Nanobody design against a DUF447 family protein

The target is a DUF447 family protein from Synergistales, possibly one domain of it, and the binder is a nanobody. Both chains are numbered sequentially from the first residue shown.

Target sequence: MIYEVIVSTLNSEGLPNWAPMGLIEQQGSYFLHVFKGSHTYENLMTRGEFVANATDDILAFCLSALGEPVFNCIPALRVSGFVYVEACSWMEFEAVATEEDDLAGRFSCRLLYSDARRSYRGYNRAKGSIMELLVAATRYRLYDRQFFNGLISNAKALVERTGGEREAQALAFVEDYLEEVFDEGRSR

Starting nanobody: EVQLVESGGGLVQPGGSLRLSCAASGSISGWNVMAWYRQAPGKGRELVAGIIGRSFIQYADSVKGRFTISRDNAKNTLYLQMNSLRPEDTAVYYCAFSLLGAGDYRSPFYWGQGTLVTVSS

Folding the sequences together gives this model.
């Protein structure tokens, strides 16, 4: 199983960093694959503790993936870290690097604490379509504009039918990113 | 290399208004964040308002409805309109810039020198 979560880590100054990740669960064990050069990698190598935030807030995923958000949060209980106040639930982990390749480190994660704070309201197709668009956008160099036009068109239709203002804002944010990075690539 | 110069700070009575400006020089094109941070005496530096990418705006809860961030891309200038000022808004206000990338990558923040705002009777 791989769960899409927002991971919070602390930098050396005790400030939170927010990044979306796949939390891997295999046979009762938890793992992260974290790209080298990311702030999450640096923070985990310095302090092997994190919070995995399970949230249905697709805008928070987009902001943490592509931006530098400042989220409202509360302190974690067992680790040095922060819980996103809009999380449905969270898990607090210790993490130890176990192997790495040229691109990423694998961390074995030990669950120390978990709790819930908001109800999960069920699947939403607009949020799902924006998640797929977001994942592709973080790898934009693998695709052209026409590929993204298809994903954006589908996400717009689903936001119109099943989304609200926050989903529309999330879609617009990713669209703005794509316009910028394709324009920047063309200018170079 | 980016250089940031703040202006517009000063002494103002509670309930008053100020407009801060941040003139940026150097390359500020690309996917970025521009923001205002503040630091009160004896406290850590905190976000006041930021613009992420082209138009996504975030505010600290303490300033929502009173402060407005804006950017003039033609002039490479970031603004902070501060209305209904309170004594707790007293701080040095800093302009900040960072280039952003996907996957939790960003440049170190570039900081201005700061401009002092004092709200006092």
């Amino acid at each position: 199983m791989i769960y899409e979560v927002i991971v919070s880590t602390l930098n050396s100054e005790g400030l939170p960093n927010w990044a979306p990740m796949g939390l891997i669960e295999q046979q009762g064990s938890y793992f992260l694959h974290v790209f080298k050069g990311s702030h999450t990698y640096e923070n985990l190598m310095t302090r092997g503790e994190f919070v995995a935030n399970a949230t249905d807030d697709i805008l928070a995923f987009c902001l943490s993936a592509l931006g530098e958000p400042v989220f409202n949060c509360i302190p974690a209980l067992r680790v040095s870290g922060f819980v996103y106040v809009e999380a449905c639930s969270w898990m607090e982990f210790e993490a130890v690097a176990t192997e790495e390749d040229d691109l990423a480190g694998r961390f074995s994660c030990r669950l120390l604490y978990s709790d819930a704070r908001r109800s999960y309201r069920g699947y939403n197709r607009a949020k799902g379509s924006i998640m797929e668009l977001l994942v592709a956008a973080t790898r934009y160099r693998l695709y052209d504009r026409q590929f993204f036009n298809g994903l954006i068109s589908n996400a717009k239709a689903l936001v119109e039918r099943t989304g609200g203002e926050r989903e529309a804002q999330a879609l617009a944010f990713v669209e703005d990113y794509l316009e910028e990075v394709f324009d920047e690539g063309r200018s170079r | 290399e980016v250089q940031l110069v703040e202006s517009g700070g000063g002494l103002v009575q509670p309930g008053g208004s100020l407009r801060l400006s941040c003139a940026a020089s150097g390359s500020i094109s690309g996917w970025n964040v521009m923001a205002w941070y503040r630091q009160a005496p004896g406290k850590g530096r905190e976000l006041v308002a930021g613009i992420i990418g082209r138009s996504f705006i975030q505010y600290a809860d303490s300033v929502k409805g009173r402060f407005t961030i804006s950017r003039d891309n033609a002039k490479n200038t970031l603004y902070l309109q501060m209305n209904s000022l309170r004594p707790e808004d007293t701080a040095v206000y800093y302009c900040a810039f960072s280039l952003l990338g996907a996957g939790d990558y960003r440049s170190p923040f570039y900081w201005g020198q700061g401009t002092l705002v004092t709200v006092s009777s």

Every structure and every binding outcome described here was computed; none was measured.

1. The first round tried S55->G in CDR2. Once this replacement was made, the predicted interaction with the target was severely undermined, and the starting design stayed the running best. The binder's S55 had only brushed the target's D176, and with glycine the model could no longer place the binder with confidence. So small a contact doesn't explain so large a loss. Glycine's extra flexibility may have loosened the loop, but that is an inference.

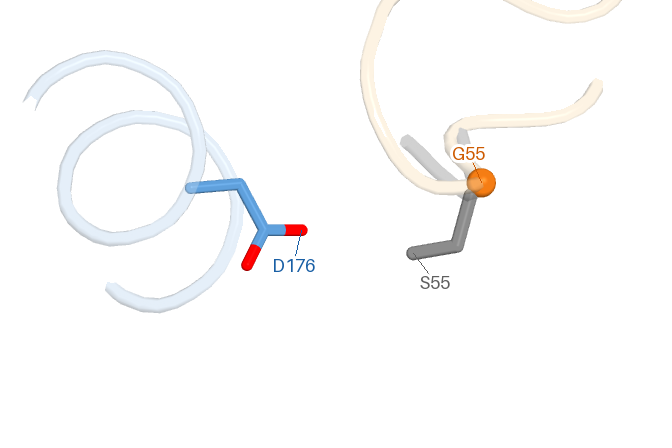
Close-up of S55->G laid onto the earlier design's pose, with the old side chain gray, the new one orange and the target's D176 blue. Only one of the repeated predictions is pictured each time, with dashes for its possible hydrogen bonds; the discussion ignores those that don't recur across predictions.

2. Re: I52->T on this binder — it was predicted to bind the target much more loosely, so isoleucine was kept. I52, also in CDR2, had rested against the target's F173, a large aromatic side chain. With threonine there, no trustworthy placement came out of the model. The likely reason is that threonine is smaller and more polar than isoleucine, and so offers less greasy surface to F173.

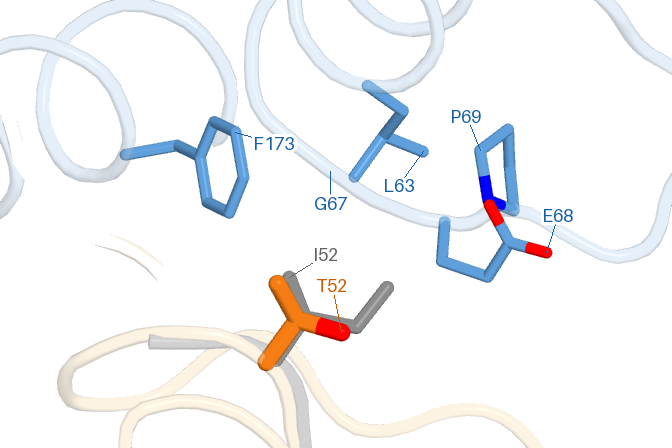
Close-up of I52->T laid onto the earlier design's pose, with the target's L63, G67, E68, P69 and F173.

3. Next came I57->T, still in CDR2. Assuming the binder acquired it, the complex was predicted to be about as stable as before; the replacement was not carried forward. Neither I57 nor T57 held any lasting contact with the target, which fits a neutral result. Elsewhere, though, the model lost the salt bridge from the binder's R54 to the target's E180 and the hydrogen bond from D61 to N72. Why those losses cost nothing overall, the contacts don't say.

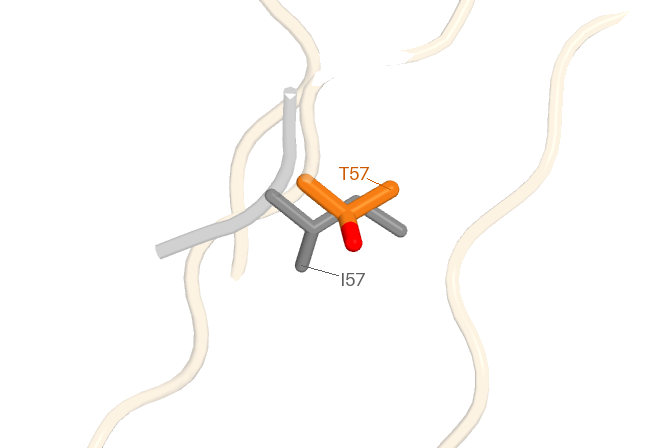
Close-up of I57->T, where no target residue is close enough to be drawn.

4. This round moved to CDR3 with a pair, G101->Y/Y105->F. With both in place, the modelled interaction was badly undermined, and the running best was unchanged. G101 had lightly touched the target's A65 and L66. Y105 had lain against G37 and S38, and its side chain had hydrogen-bonded to the backbone of K36. The double variant had no reliable placement. Phenylalanine lacks the hydroxyl that tyrosine needs for that bond, which may have contributed, but the pair can't be separated here.

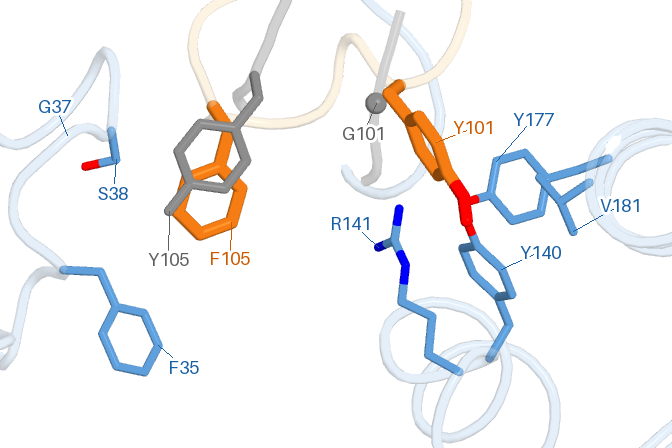
Close-up of G101->Y/Y105->F, with the target's F35, G37, S38, Y140, R141, Y177 and V181.

5. Re: V33->T/G101->Y on this binder — it was predicted to bind the target more tightly, and both replacements went into the running best. V33, in CDR1, had scarcely met the target's E68. T33 sat against E68, and its side chain hydrogen-bonded to that residue's backbone. Y101 settled on nothing in particular. The whole pose shifted: S98 gained a hydrogen bond to E68 and I52 reached P69, while D61, L100 and A102 each lost a contact. Threonine's hydroxyl is a plausible source of the gain, though this round alone can't divide the credit.

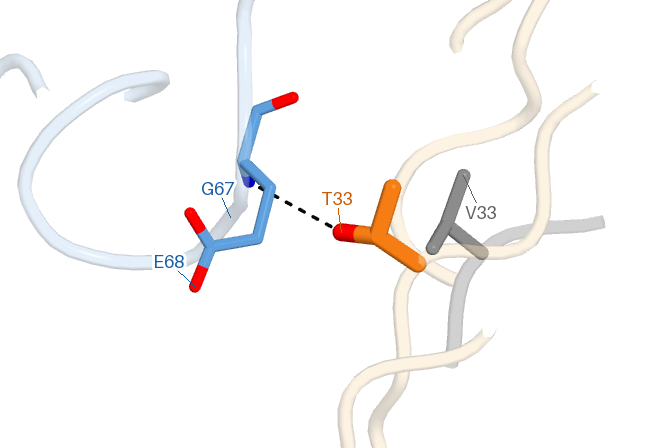
Close-up of V33->T, with the target's G67 and E68.

6. The next pair was F56->V/S98->D. Assuming the binder acquired both, the complex was expected to be far less stable, and neither was kept. F56, in CDR2, had been wedged among the target's L59, L63, Q169 and F173. S98, in CDR3, had been bonded to E68. The variant gave no dependable placement. Valine fills less space than phenylalanine, and an aspartate near E68 would set two negative charges close together. Either could have done the harm.

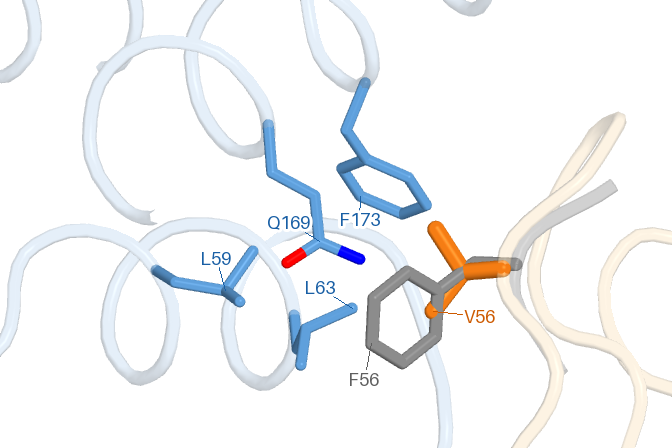
Close-up of F56->V laid onto the earlier design's pose, with the target's L59, L63, Q169 and F173.

7. Then came G30->R/I52->Q. Once these were made, the predicted interaction was heavily undermined, and the running best stood. Q52 did find partners, hydrogen-bonding to the backbone of the target's L63 and touching P69, but it let go of F173. R30 lay against E180 yet came near R186, another positive charge. The pose shifted, and W31 lost its bond to the backbone of L66 and its contacts with F173 and D176. New polar contacts apparently didn't repay that loss of greasy and aromatic contact, though which replacement caused it is open.

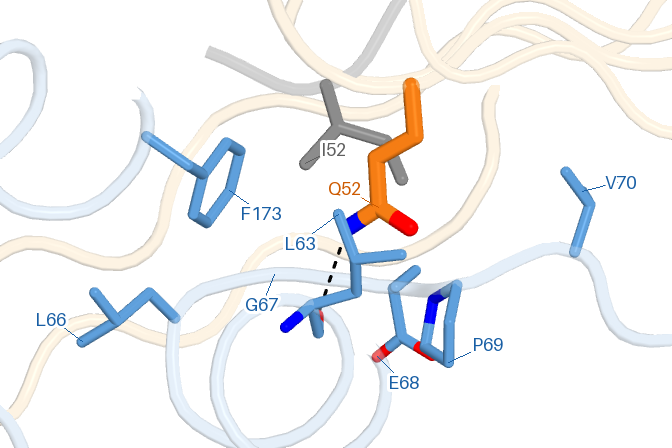
Close-up of I52->Q, with the target's L63, L66, G67, E68, P69, V70 and F173.

8. Re: R54->N/Q58->Y on this binder — it was predicted to bind the target much more loosely, and the running best kept its arginine and glutamine. At this stage R54 only grazed the target's E180, while the side chain of Q58 hydrogen-bonded to the backbone of V70. With both changed, the model found no placement it trusted. Asparagine is shorter than arginine and carries no charge to offer E180, and tyrosine is much bulkier than glutamine. Those are possible reasons, not separable ones.

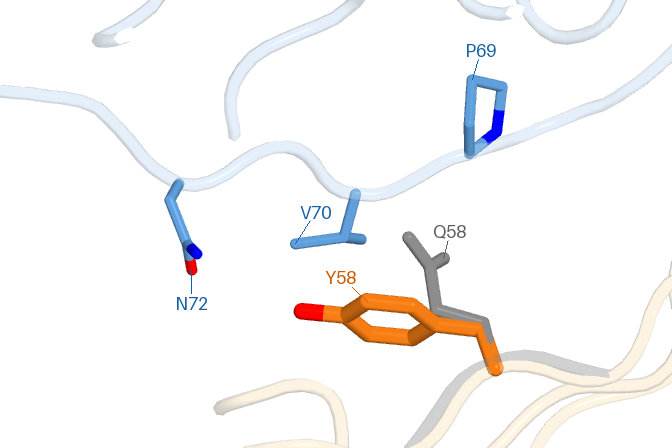
Close-up of Q58->Y laid onto the earlier design's pose, with the target's P69, V70 and N72.

9. Y105->E was tried alone in CDR3. Assuming the binder acquired it, the complex was predicted to be more stable, and E105 joined the running best. Its own contacts hardly moved: Y105 had rested on the target's F35 and G37, and E105 did the same. The visible difference was next door, where R106 gained a backbone-to-backbone hydrogen bond with G37. That may account for some of the improvement, but the contacts don't show why glutamate in particular should help.

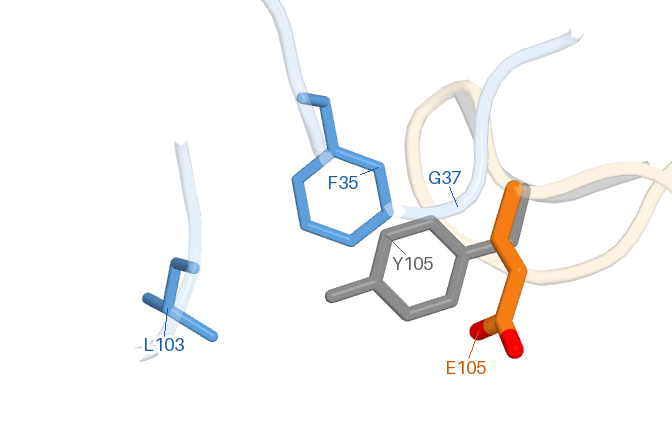
Close-up of Y105->E, with the target's F35, G37 and L103.

10. The pair here was G30->L/D104->E. Once both were made, the modelled interaction was strongly undermined, and the running best remained. L30 gained a contact with the target's E180, a poor match for a greasy side chain. D104 had sat against S38, whereas E104 held nothing steadily. Nearby, R106 lost its contact with H39 and its bond to the backbone of A65. Glutamate keeps aspartate's charge but is longer, so size may matter at 104. The two replacements remain tangled.

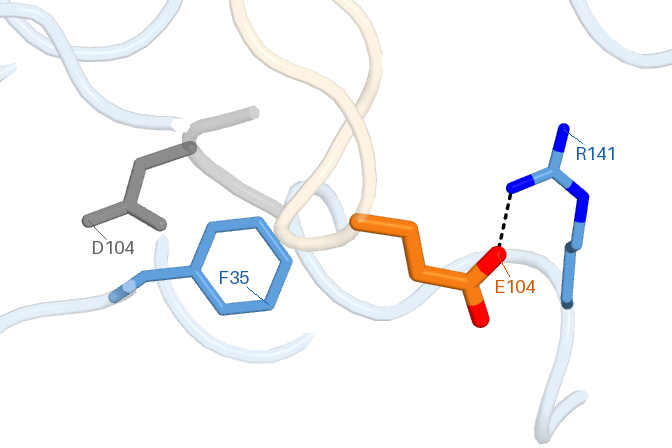
Close-up of D104->E, with the old binder laid onto the new pose and the target's F35 and R141 drawn.

11. Re: T33->V on this binder — it was predicted to bind the target far more loosely, and threonine stayed. This undid one half of the earlier pair while Y101 remained, so it isolates position 33. V33 merely skimmed the target's E68, and the hydrogen bond to that residue's backbone was gone. A few contacts appeared elsewhere, including F56 with Q169 and L100 with G67, but they didn't make up for it. Valine is close to threonine in size and lacks the hydroxyl, so the lost bond is the natural suspect.

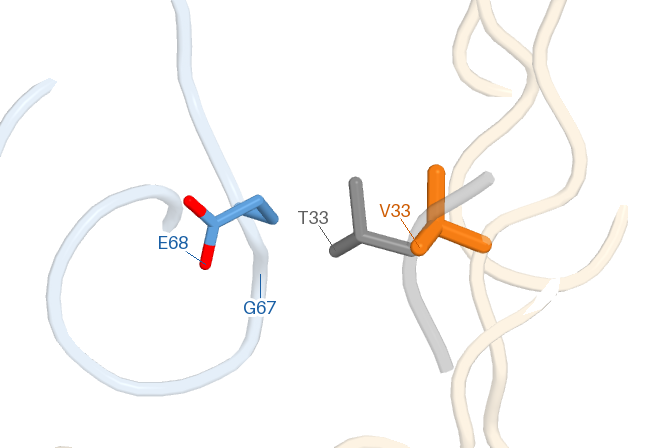
Close-up of T33->V, with the target's G67 and E68.

12. T33->V came back, now as T33->V/I52->T. Assuming the binder acquired both, the complex was expected to be much less stable, and neither was adopted. T33 had been bonded to the backbone of the target's E68, and I52 had rested against G67, P69 and F173. The model could not place the variant reliably. This agrees with the single replacements: one removes a hydroxyl, the other trims greasy surface.

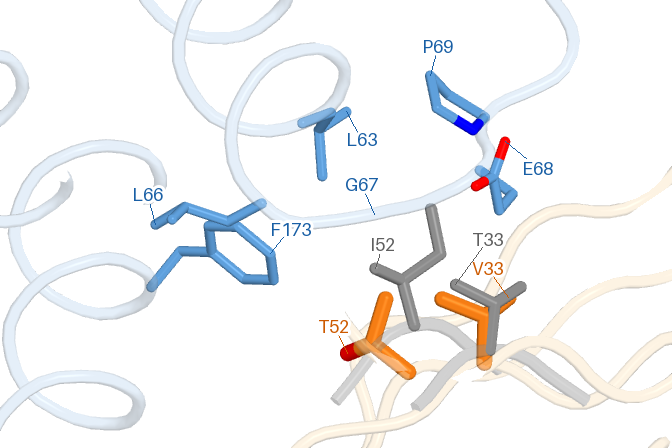
Close-up of T33->V/I52->T laid onto the earlier design's pose, with the target's L63, L66, G67, E68, P69 and F173.

13. W31->F/E105->Y followed. Once these were made, the predicted interaction was drastically undermined, and the running best was untouched. W31, in CDR1, had lain across the target's F173, D176, Y177 and E180, with its side chain bonded to the backbone of L66. No convincing placement survived the change. Phenylalanine is aromatic but smaller, and has no polar group to replace that bond. Going back to Y105 may also have cost something, so W31->F can't take all the blame.

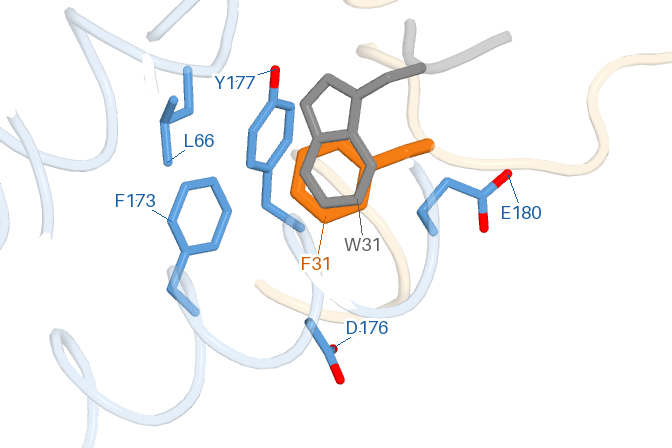
Close-up of W31->F, with the target's L66, F173, D176, Y177 and E180.

14. Re: F56->I/F109->K on this binder — it was predicted to bind the target far more loosely, and both phenylalanines were retained. On paper the contacts looked respectable. I56 still met the target's L63, Q169 and F173, though not L59, and K109 formed a salt bridge with E68. But K109 gave up the contact F109 had made with H39, and S98 and L100 lost contacts too. Perhaps the charge pair didn't repay the lost aromatic surface; the contacts alone don't settle it.

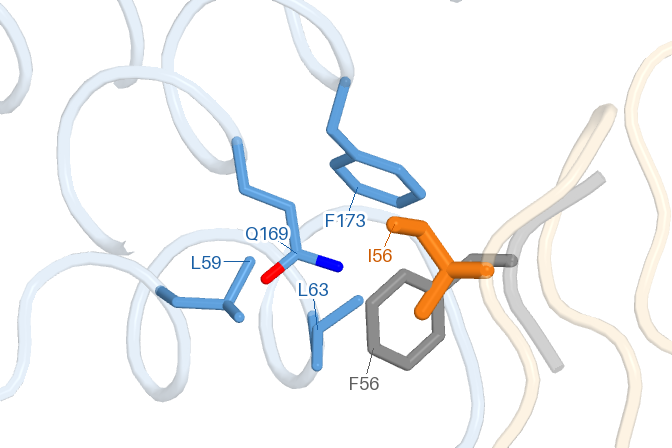
Close-up of F56->I, with the target's L59, L63, Q169 and F173.

15. Position 33 was tested once more, with T33->L. Assuming the binder acquired it, the complex was predicted to be far less stable, and T33 stayed. The threonine had held the backbone of the target's E68 through its side chain. With leucine the model gave no confident placement. Leucine, like valine, has no hydroxyl, and it is bulkier as well, so the same inference covers both.

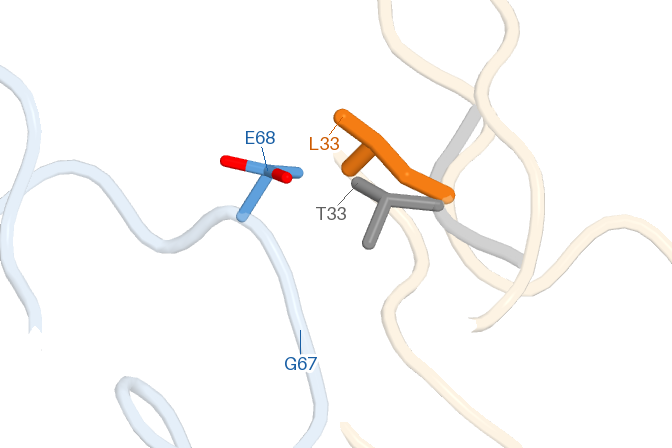
Close-up of T33->L laid onto the earlier design's pose, with the target's G67 and E68.

16. This round paired R54->Y/S55->T. Once both were made, the modelled interaction was gravely undermined, and the running best was kept. R54 had formed a salt bridge with the target's E180. Y54 stayed beside E180 and hydrogen-bonded to it, but a neutral tyrosine can't balance that negative charge. T55, like S55 before it, only grazed D176. The lost charge pairing is a reasonable explanation, with a share possibly due to T55.

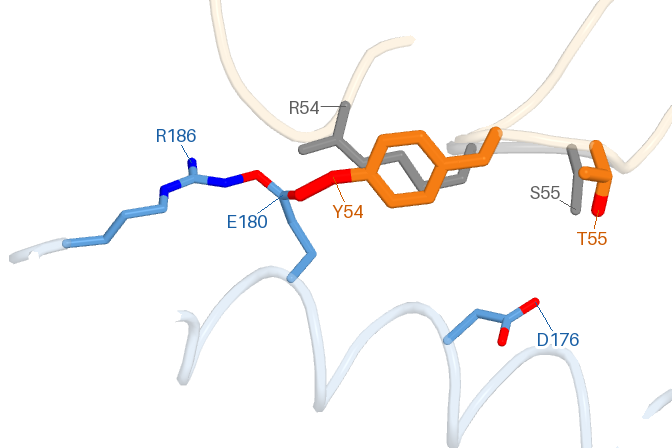
Close-up of R54->Y/S55->T, with the target's D176, E180 and R186.

That was the last round. The overall best was the design from round 9, the starting nanobody carrying V33->T, G101->Y and Y105->E. It was predicted to bind far better than the start, with a confidently modelled interface.

Final nanobody: EVQLVESGGGLVQPGGSLRLSCAASGSISGWNTMAWYRQAPGKGRELVAGIIGRSFIQYADSVKGRFTISRDNAKNTLYLQMNSLRPEDTAVYYCAFSLLYAGDERSPFYWGQGTLVTVSS

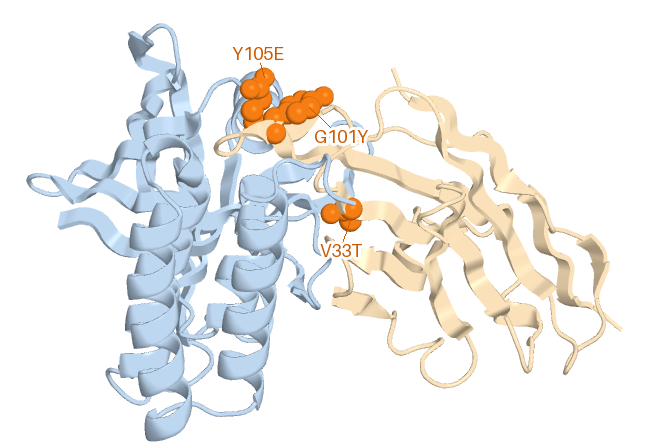
The whole final complex, with the target pale blue, the binder pale orange and the side chains that differ from the start as orange spheres.

So what does this target want from a binder? The predictions favor these choices.

At binder position 33, use a side chain that can hydrogen-bond to the backbone of the target's E68. Threonine did; valine and leucine, each tried alone, fell far behind.

At 52, keep a greasy side chain against F173 and P69. Threonine alone was much worse, and glutamine failed in company with G30->R. At 56, phenylalanine fills the patch around L59, L63 and F173; valine and isoleucine both fared badly, but always with a partner.

W31 offers a broad aromatic face and a bond to the backbone of L66, and R54 offers a positive charge to E180. Both look worth keeping, though their replacements were only tested in pairs. The same doubt covers Q58, D104 and F109. S55 deserves caution, since glycine alone did great harm there without a clear reason.

At 105, glutamate was favored over tyrosine. R106, never replaced, pairs its charge with E68, so avoid adding negative charge nearby. Position 57 has room for change: threonine there made little difference. And don't count contacts alone, because several variants gained new ones and were still predicted to bind much more weakly.